How can a binder grip a surface where greasy and polar groups lie side by side? This site, on a probable molybdenum cofactor guanylyltransferase from the Bacteroidota/Chlorobiota group, mixes isoleucine, leucine and valine with acids and amides across helices and loops. Covering the hydrocarbon is generally favorable, but any polar group buried along with it needs a partner to replace the water it loses.

Target sequence: MKKDITGIILCGGKSSRMQTNKALLKISGKPVIEIIAERLKSIFNVVLISTNDSKKYNFLNLPLVNDIINDKGPLGGIYSALKLSTTEKNFIISCDMPLINVELIKYLINLNSDKAILLPKSKGRIHQLCGVYSKSVISIIEDVFNLSQVNKSIKGSVYELIEIVPTNLIDVEHLPFYDENQFLNMNSPEDYELIKNIYENQ

Starting binder, a nanobody (VHH): EVQLQESGGGLVQAGGSLRLSCAASGSVSDLLSTGWYRQAPGKQREVVAVIFPKGKILYVDSVKGRFTISRDNAKNTVYLQMNSLKPEDTAVYYCNVKLRPSSNGPEWGKGTLVTVSS

Here is the predicted structure of the unmutated complex.
């Protein structure tokens, strides 16, 4: 069990009711959020759920974190979870990625990195909500949020954070346990059916 | 531990200029970012300008084009050049640095007063 890194599941935002409901959809009799939580609990000593709808997730018996700052999207969820976390490094994953491979998570968290953010890259895409974030970004996120109030060119996105903070981008396509399906996001009923079929035929 | 000392504040007429300096001493390795913030009477401290770790510089819109933040890494000093000063720029100006590890929080200077008279 990893004791020096906290696992964090992001399941929230302004449209969290829709995302939260999708996280409760079942695959092989289990809610998607439970599938992800069980995988993280197999790795991390501490697992947190970041959500604005905590009552729906009480059945997981995991610590829950509400957004400290409203209407800030995924970056707000990251910020709130990092503020609560007691470990310097944190593995953060979206609650809409039920196909994530435990071996990929273990690979990412065991890399030595001197950078504040470490993210997998595949097929030309950076998987922003599937990687390691240091608590050192908390105060930088605060500056981004403060600037977004007084600088109209700043949206307060995770992408903007990655642009200003040293980030280690890990090409994962060569790994023996690589499968691009791991990064599928469950955003629609079609995604749900695809992901369900993939999960149940493994 | 890092200690910060701001200097260069004072009284200036509207339209004038000032240059603020912030010298960092102590354990200054692993600086992540540095910035200037200000607090006007009766208001909360607000961001003015930040140099982020990858070198990107962002300003509050109200000072863009008038203020320039810069850093001299050899001297561990950050500067704020303030031109075309306005009465609404009157505030105590603070410098701030962000360090690794984050558990100690950001380090703040004691502040330097800038007063802009009309």
């Amino acid at each position: 069990m990893k004791k020096d890194i906290t696992g964090i599941i992001l399941c929230g935002g302004k449209s969290s009711r829709m995302q939260t409901n999708k996280a409760l959809l079942k695959i092989s009799g289990k809610p998607v959020i439970e599938i992800i939580a069980e995988r993280l609990k197999s790795i991390f000593n501490v697992v947190l759920i970041s959500t604005n709808d905590s009552k729906k997730y009480n059945f997981l018996n995991l610590p829950l974190v509400n957004d400290i700052i409203n209407d800030k999207g995924p970056l707000g969820g990251i910020y709130s979870a990092l503020k609560l976390s007691t470990t310097e490094k944190n593995f953060i994953i979206s609650c809409d990625m039920p196909l994530i491979n435990v071996e990929l998570i273990k690979y990412l968290i065991n890399l030595n990195s001197d950078k504040a953010i470490l993210l997998p890259k595949s097929k030309g895409r950076i998987h922003q909500l599937c990687g390691v974030y240091s608590k050192s970004v908390i105060s930088i996120i605060e500056d981004v949020f403060n600037l977004s109030q007084v600088n109209k060119s700043i949206k307060g996105s995770v992408y903007e954070l990655i642009e200003i903070v040293p980030t280690n981008l890990i090409d994962v396509e060569h790994l023996p346990f690589y499968d691009e399906n791991q990064f599928l996001n469950m955003n629609s009923p079609e995604d749900y059916e695809l992901i369900k079929n993939i999960y149940e035929n493994q | 531990e890092v200690q910060l000392q701001e200097s260069g504040g004072g009284l200036v007429q509207a339209g004038g200029s000032l240059r603020l300096s912030c010298a960092a001493s102590g354990s200054v390795s692993d600086l992540l970012s540095t910035g200037w913030y200000r607090q006007a009477p009766g208001k909360q401290r607000e961001v003015v300008a930040v140099i982020f770790p990858k070198g990107k510089i962002l300003y509050v819109d109200s000072v863009k084009g008038r203020f320039t933040i810069s850093r001299d890494n050899a001297k561990n000093t950050v500067y704020l050049q303030m031109n075309s000063l306005k009465p609404e720029d009157t505030a105590v100006y603070y410098c701030n640095v962000k360090l690794r590890p984050s558990s100690n929080g950001p380090e703040w200077g004691k502040g330097t007063l800038v007063t802009v008279s009309s």

All structures and binding effects here are model predictions, and experiments might show something different. Residues are numbered sequentially along each chain, without an antibody numbering scheme. Every substitution is made in the binder and judged against the running best, initially the starting design.

## Trial 1: L32R

Binder Leu32, in CDR1, packs against target Ile140. Does the L32R variant still hold onto the target as well as before?

Prediction: No, it is expected to hold on less well. Arg32 finds no steady partner, and binder Lys98 also loses contact with Ile140. A charged side chain is probably a poor replacement beside this hydrocarbon.

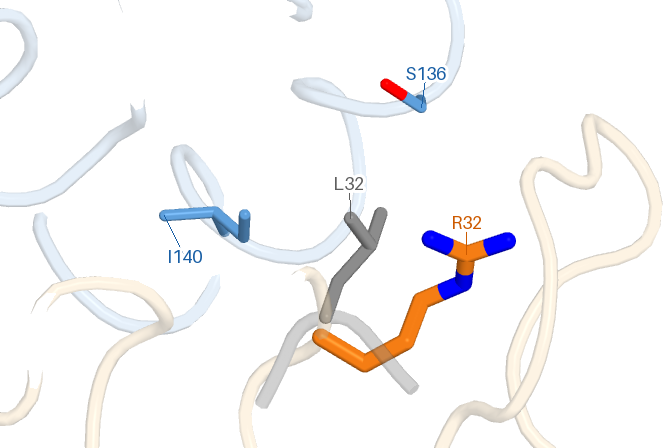
L32R near target Ser136 and Ile140, with the old side chain gray, the new one orange and target residues blue. Throughout, dashed lines are the polar contacts of just the one model drawn; the text goes by what most predictions agree on, which may be fewer bonds.

## Trial 2: S33G

Binder Ser33, also in CDR1, only grazes target Ile140. Is the effect of S33G on predicted affinity enhancing, neutral or detrimental?

Prediction: Enhancing, and S33G joins the running best. Gly33 makes no steady contact, but binder Tyr37 gains a hydrogen bond to target Asn146, and binder Val50 and Phe52 now reach target Leu147 and Val144, respectively. Binder Lys54 loses its bond to the backbone of target Ile162, and binder Lys98 leaves Ile140. Glycine's small size or flexibility may let neighboring residues settle against the helix.

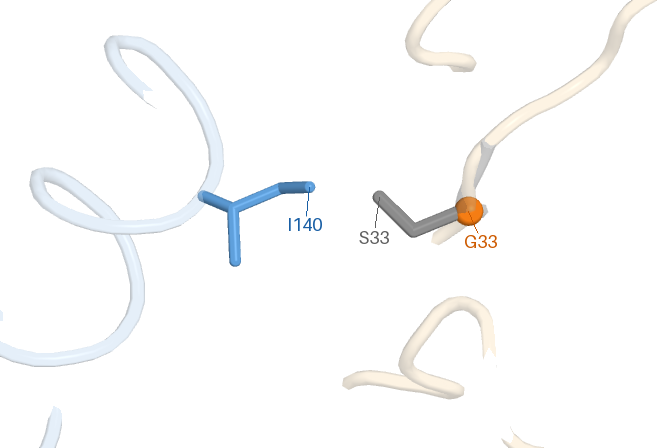
S33G beside target Ile140.

## Trial 3: S103G

Binder Ser103, in CDR3, has no lasting contact with the target. How does S103G alter the way the binder recognizes the target?

Prediction: Modelled recognition worsens. Gly103 just brushes target Glu88, while binder Ser102 loses its packing and hydrogen bond with target Ser136, and the binder's Tyr37 bond to target Asn146 disappears. Glycine may loosen a loop that needs to hold its shape.

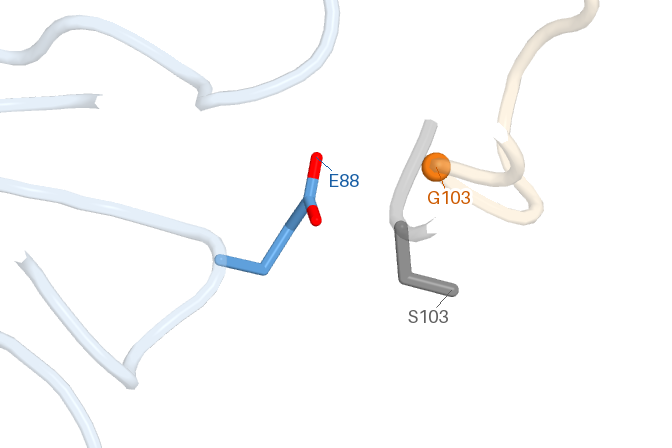
S103G near target Glu88, with the old binder laid onto the new pose.

## Trial 4: L58F

Binder Leu58, in CDR2, rests on target Leu147 and Ile154. With L58F, is the target held as well as before?

Prediction: No, the computed hold is weaker. Phe58 keeps both partners, and the binder even gains a salt bridge from Lys56 to target Glu163 and a hydrogen bond from Lys54 to the backbone of target Ile162. These contacts do not explain the decline, though a rigid ring may fit awkwardly here.

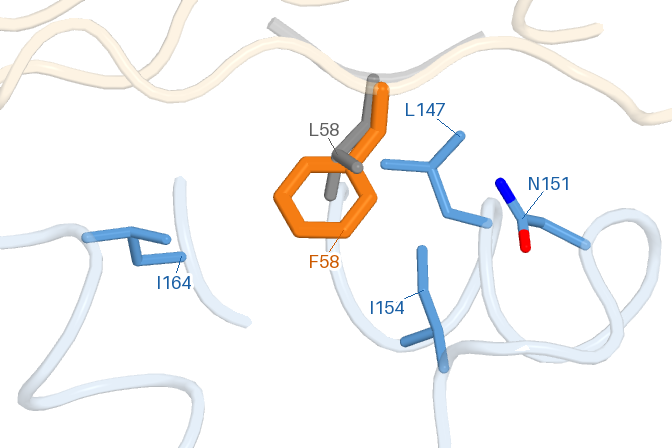
L58F among target Leu147, Asn151, Ile154 and Ile164.

## Trial 5: Y59L

Binder Tyr59, in CDR2, hydrogen bonds to target Asn151 through its backbone. How would you classify the effect of Y59L on predicted affinity: enhancing, neutral or detrimental?

Prediction: Detrimental. Leu59 keeps the backbone bond, so the contacts offer no explanation. The ring may support the binder's own structure in a way leucine cannot.

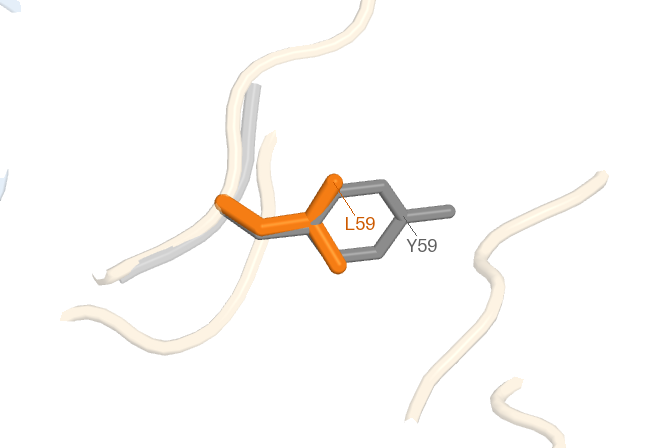
Y59L, with no target residue close enough to be drawn.

## Trial 6: V50A

Binder Val50, in CDR2, packs against target Asp143 and Leu147. What does V50A do to recognition of the target?

Prediction: Recognition becomes far worse in the model. Ala50 reaches neither residue. Among other shifts, binder Phe52 leaves target Val144 and binder Tyr37 loses its bond to target Asn146. Removing valine's branches probably leaves a gap in the middle of the interface.

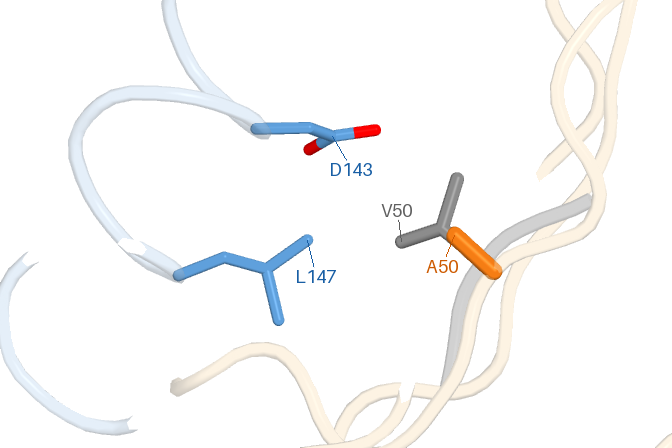
V50A opposite target Asp143 and Leu147.

## Trial 7: R100D

In the running best, binder Arg100 of CDR3 lightly touches target Asp114, Lys115, Ala116 and Ser136. Does the R100D variant keep as good a hold?

Prediction: Yes, it is expected to hold about as well, and the running best keeps Arg100. Asp100 packs against and hydrogen bonds to Ser136, but it lies near the like charge of target Glu88, and binder Ser102 loses its bond to the Ser136 backbone. The gains and costs may cancel.

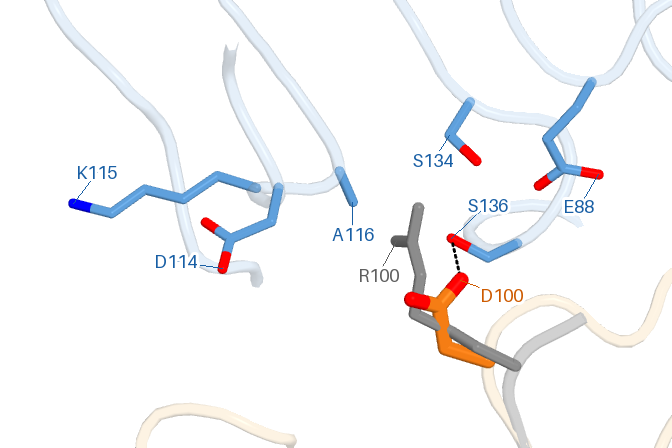
R100D near target Glu88, Asp114, Lys115, Ala116 and Ser136.

## Trial 8: K54S

Binder Lys54, in CDR2, lies along target Glu163, Ile164, Val165 and Pro166, with a backbone-to-backbone hydrogen bond to Ile164. Is K54S enhancing, neutral or detrimental for predicted affinity?

Prediction: Strongly detrimental. Ser54 keeps the backbone bond but packs only against Ile164, and binder Tyr37, Val50 and Phe52 each lose a contact with the target helix. Lysine's long, flexible chain probably covers this stretch in a way serine cannot.

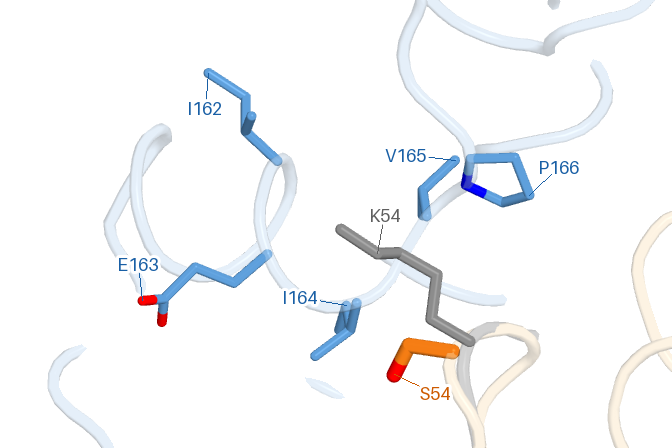
K54S alongside target residues Ile162 to Pro166.

## Trial 9: P53Y

Binder Pro53, in CDR2, sits against target Ile140 and Pro166. How does P53Y change recognition?

Prediction: Computed recognition worsens. Tyr53 keeps Pro166 and trades Ile140 for target Val165. Binder Leu32 picks up Ile140 and Pro166, but binder Val50 comes away from target Asp143 and Leu147. Replacing compact, rigid proline may reshape the loop and unseat the central packing.

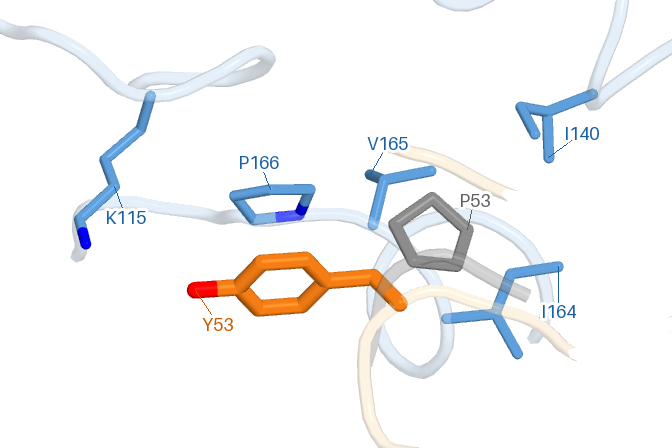
P53Y near target Ile140, Ile164, Val165 and Pro166.

## Trial 10: V50M

Binder Val50 still lies against target Asp143 and Leu147. Does the V50M variant hold onto the target as well as the running best?

Prediction: No, the predicted hold is far weaker. Met50 touches only Asp143. Other losses include the contact of binder Phe52 with target Val144 and the backbone bond of binder Lys54 to target Ile164. With alanine also faring badly, the position seems to need valine's size and branched shape.

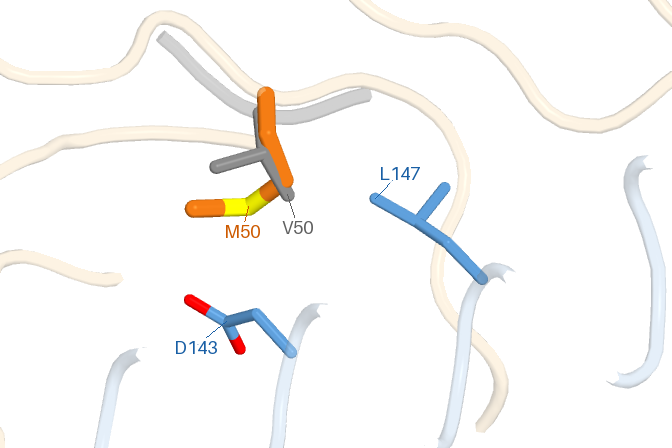
V50M opposite target Asp143 and Leu147.

## Trial 11: F52V

Binder Phe52, in CDR2, spans target Ile140, Asp143, Val144, Leu147 and Ile164. Would you class F52V as enhancing, neutral or detrimental for predicted affinity?

Prediction: Detrimental. Val52 retains only Ile164, and binder Val50 loses its packing too. Valine is hydrophobic but apparently too small to cover this broad, largely nonpolar patch.

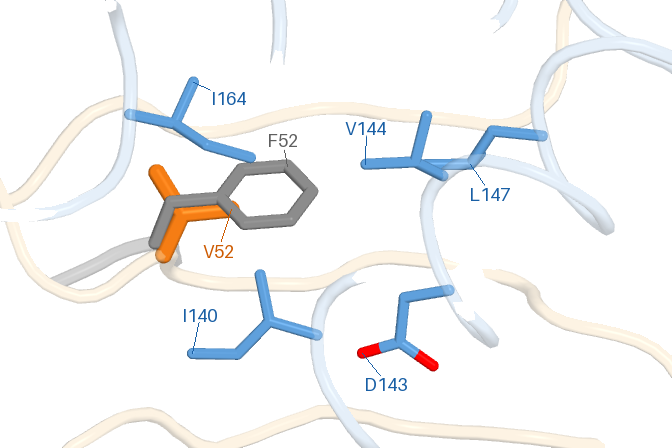
F52V facing target Ile140, Asp143, Val144, Leu147 and Ile164.

## Trial 12: Y59R

Binder Tyr59 meets target Asn151 only through a backbone hydrogen bond. How does Y59R affect the way the target is recognized?

Prediction: Modelled recognition worsens sharply. Arg59 preserves that bond, and binder Lys54 gains one to the backbone of target Ile162, so the contacts do not account for the drop. Losing the ring may again disturb the binder itself, with charge perhaps adding to the cost.

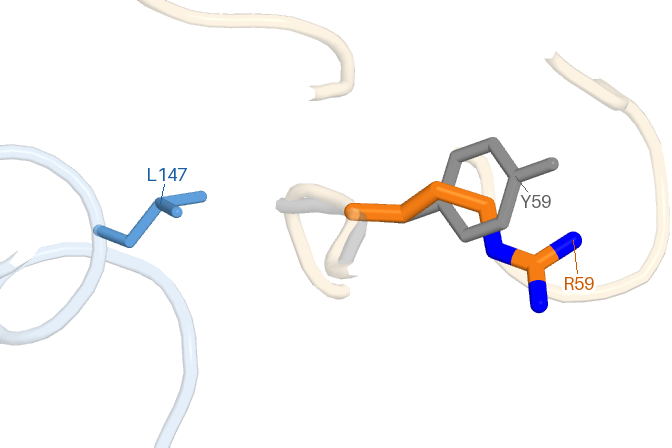
Y59R with target Leu147 nearby.

## Trial 13: L58W

Binder Leu58 packs against target Leu147 and Ile154. Is the hold on the target as good after L58W?

Prediction: No, it is computed to be weaker. Trp58 keeps both contacts and adds target Val144, Glu160 and Ile164, while binder Tyr37 loses its bond to target Asn146. As with phenylalanine, a bulky ring may strain the fit, even though this one touches more of the target.

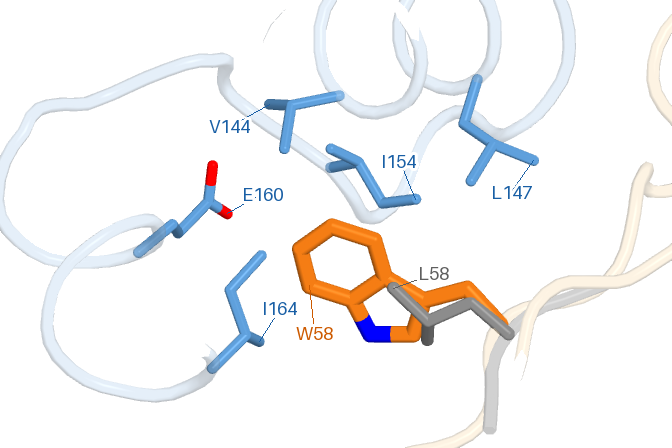
L58W among target Val144, Leu147, Ile154, Glu160 and Ile164.

## Trial 14: L58E

Binder Leu58 offers only hydrocarbon to target Leu147 and Ile154. Is the effect of L58E on predicted affinity enhancing, neutral or detrimental?

Prediction: Enhancing, and L58E joins S33G in the running best. Glu58 keeps both packing contacts and adds a hydrogen bond to target Asn151, while binder Lys98 regains target Ile140. Glutamate probably suits this mixed spot because its stem packs while its tip accepts a hydrogen bond, which leucine and the aromatic rings did not do.

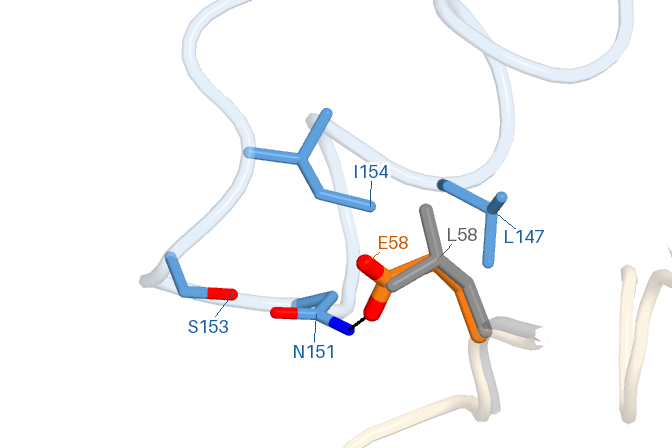
L58E near target Leu147, Asn151, Ser153 and Ile154.

## Trial 15: Y59F

Binder Tyr59, now next to Glu58, keeps its backbone bond to target Asn151. How does Y59F alter recognition?

Prediction: Recognition is essentially unchanged in the model, and the running best retains Tyr59. Phe59 makes the same backbone bond. Together with the leucine and arginine results, this suggests that the ring matters and the hydroxyl is dispensable.

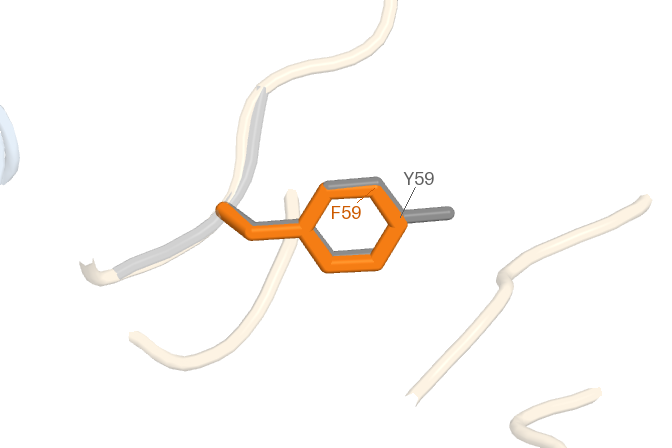
Y59F, with no target residue near enough to appear.

## Trial 16: K54Y

Binder Lys54 packs along target Glu163 through Pro166, hydrogen bonds to the Glu163 backbone and pairs its own backbone with Ile164. Does the K54Y variant hold on as well?

Prediction: No, a weaker hold is expected. Tyr54 touches only Val165 and Pro166, both hydrogen bonds vanish, and binder Lys56 leaves target Ile164. Since serine also fell short, the position seems to favor a long, slender side chain.

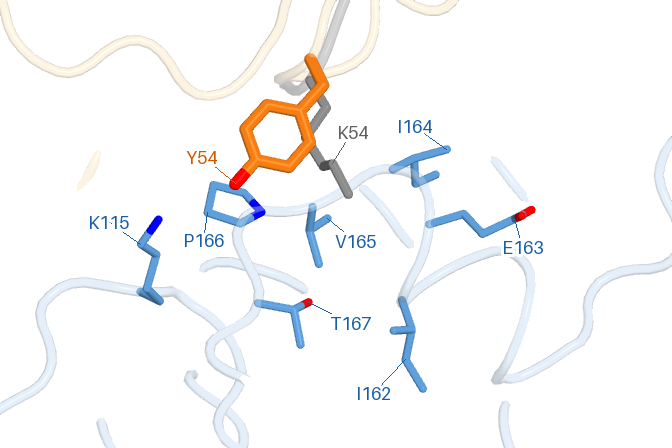
K54Y beside target Lys115 and residues Ile162 to Thr167.

## The final design

The best design overall carries S33G and L58E. It is predicted to bind far better than the start, and its interface is modelled with confidence.

Final sequence: EVQLQESGGGLVQAGGSLRLSCAASGSVSDLLGTGWYRQAPGKQREVVAVIFPKGKIEYVDSVKGRFTISRDNAKNTVYLQMNSLKPEDTAVYYCNVKLRPSSNGPEWGKGTLVTVSS

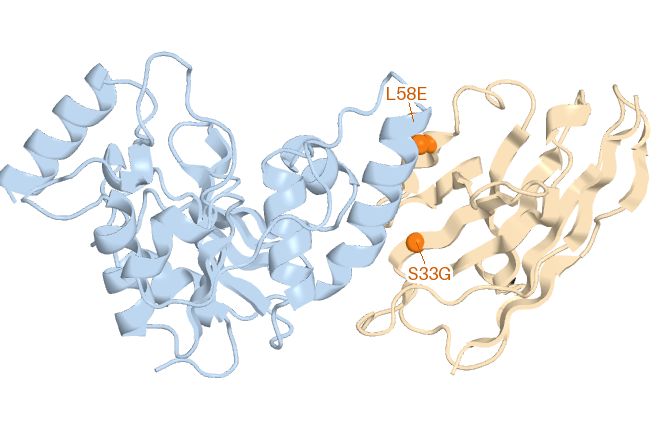
The whole final complex, with the target pale blue, the binder pale orange and the positions changed by S33G and L58E as orange spheres.

## What this target wants

The predictions favor an interface carried by CDR2. Compact, branched Val50 and aromatic Phe52 of the binder cover the target helix from Ile140 to Leu147, while binder Pro53 and the long Lys54 fit against the stretch from target Glu163 to Pro166. Binder position 58 does best with glutamate, which both packs and bonds to target Asn151.

Around this core, binder Tyr37 bonds to target Asp143 and Asn146, binder Lys98 forms a salt bridge with Asp143, and binder residues 59 to 61 meet target Val150 to Lys152, though Tyr37, Lys98 and residues 60 and 61 were never varied. Away from direct side-chain contact, the predictions favor glycine at binder position 33 and an aromatic ring at 59. Position 100 tolerates either arginine or aspartate.

In the binder, they argue against shrinking residues 50, 52 or 54, lengthening 50, placing aromatic rings at 53, 54 or 58, and introducing arginine at 32 or 59 or glycine at 103. They favor a matching shape and a well-placed polar tip over sheer bulk.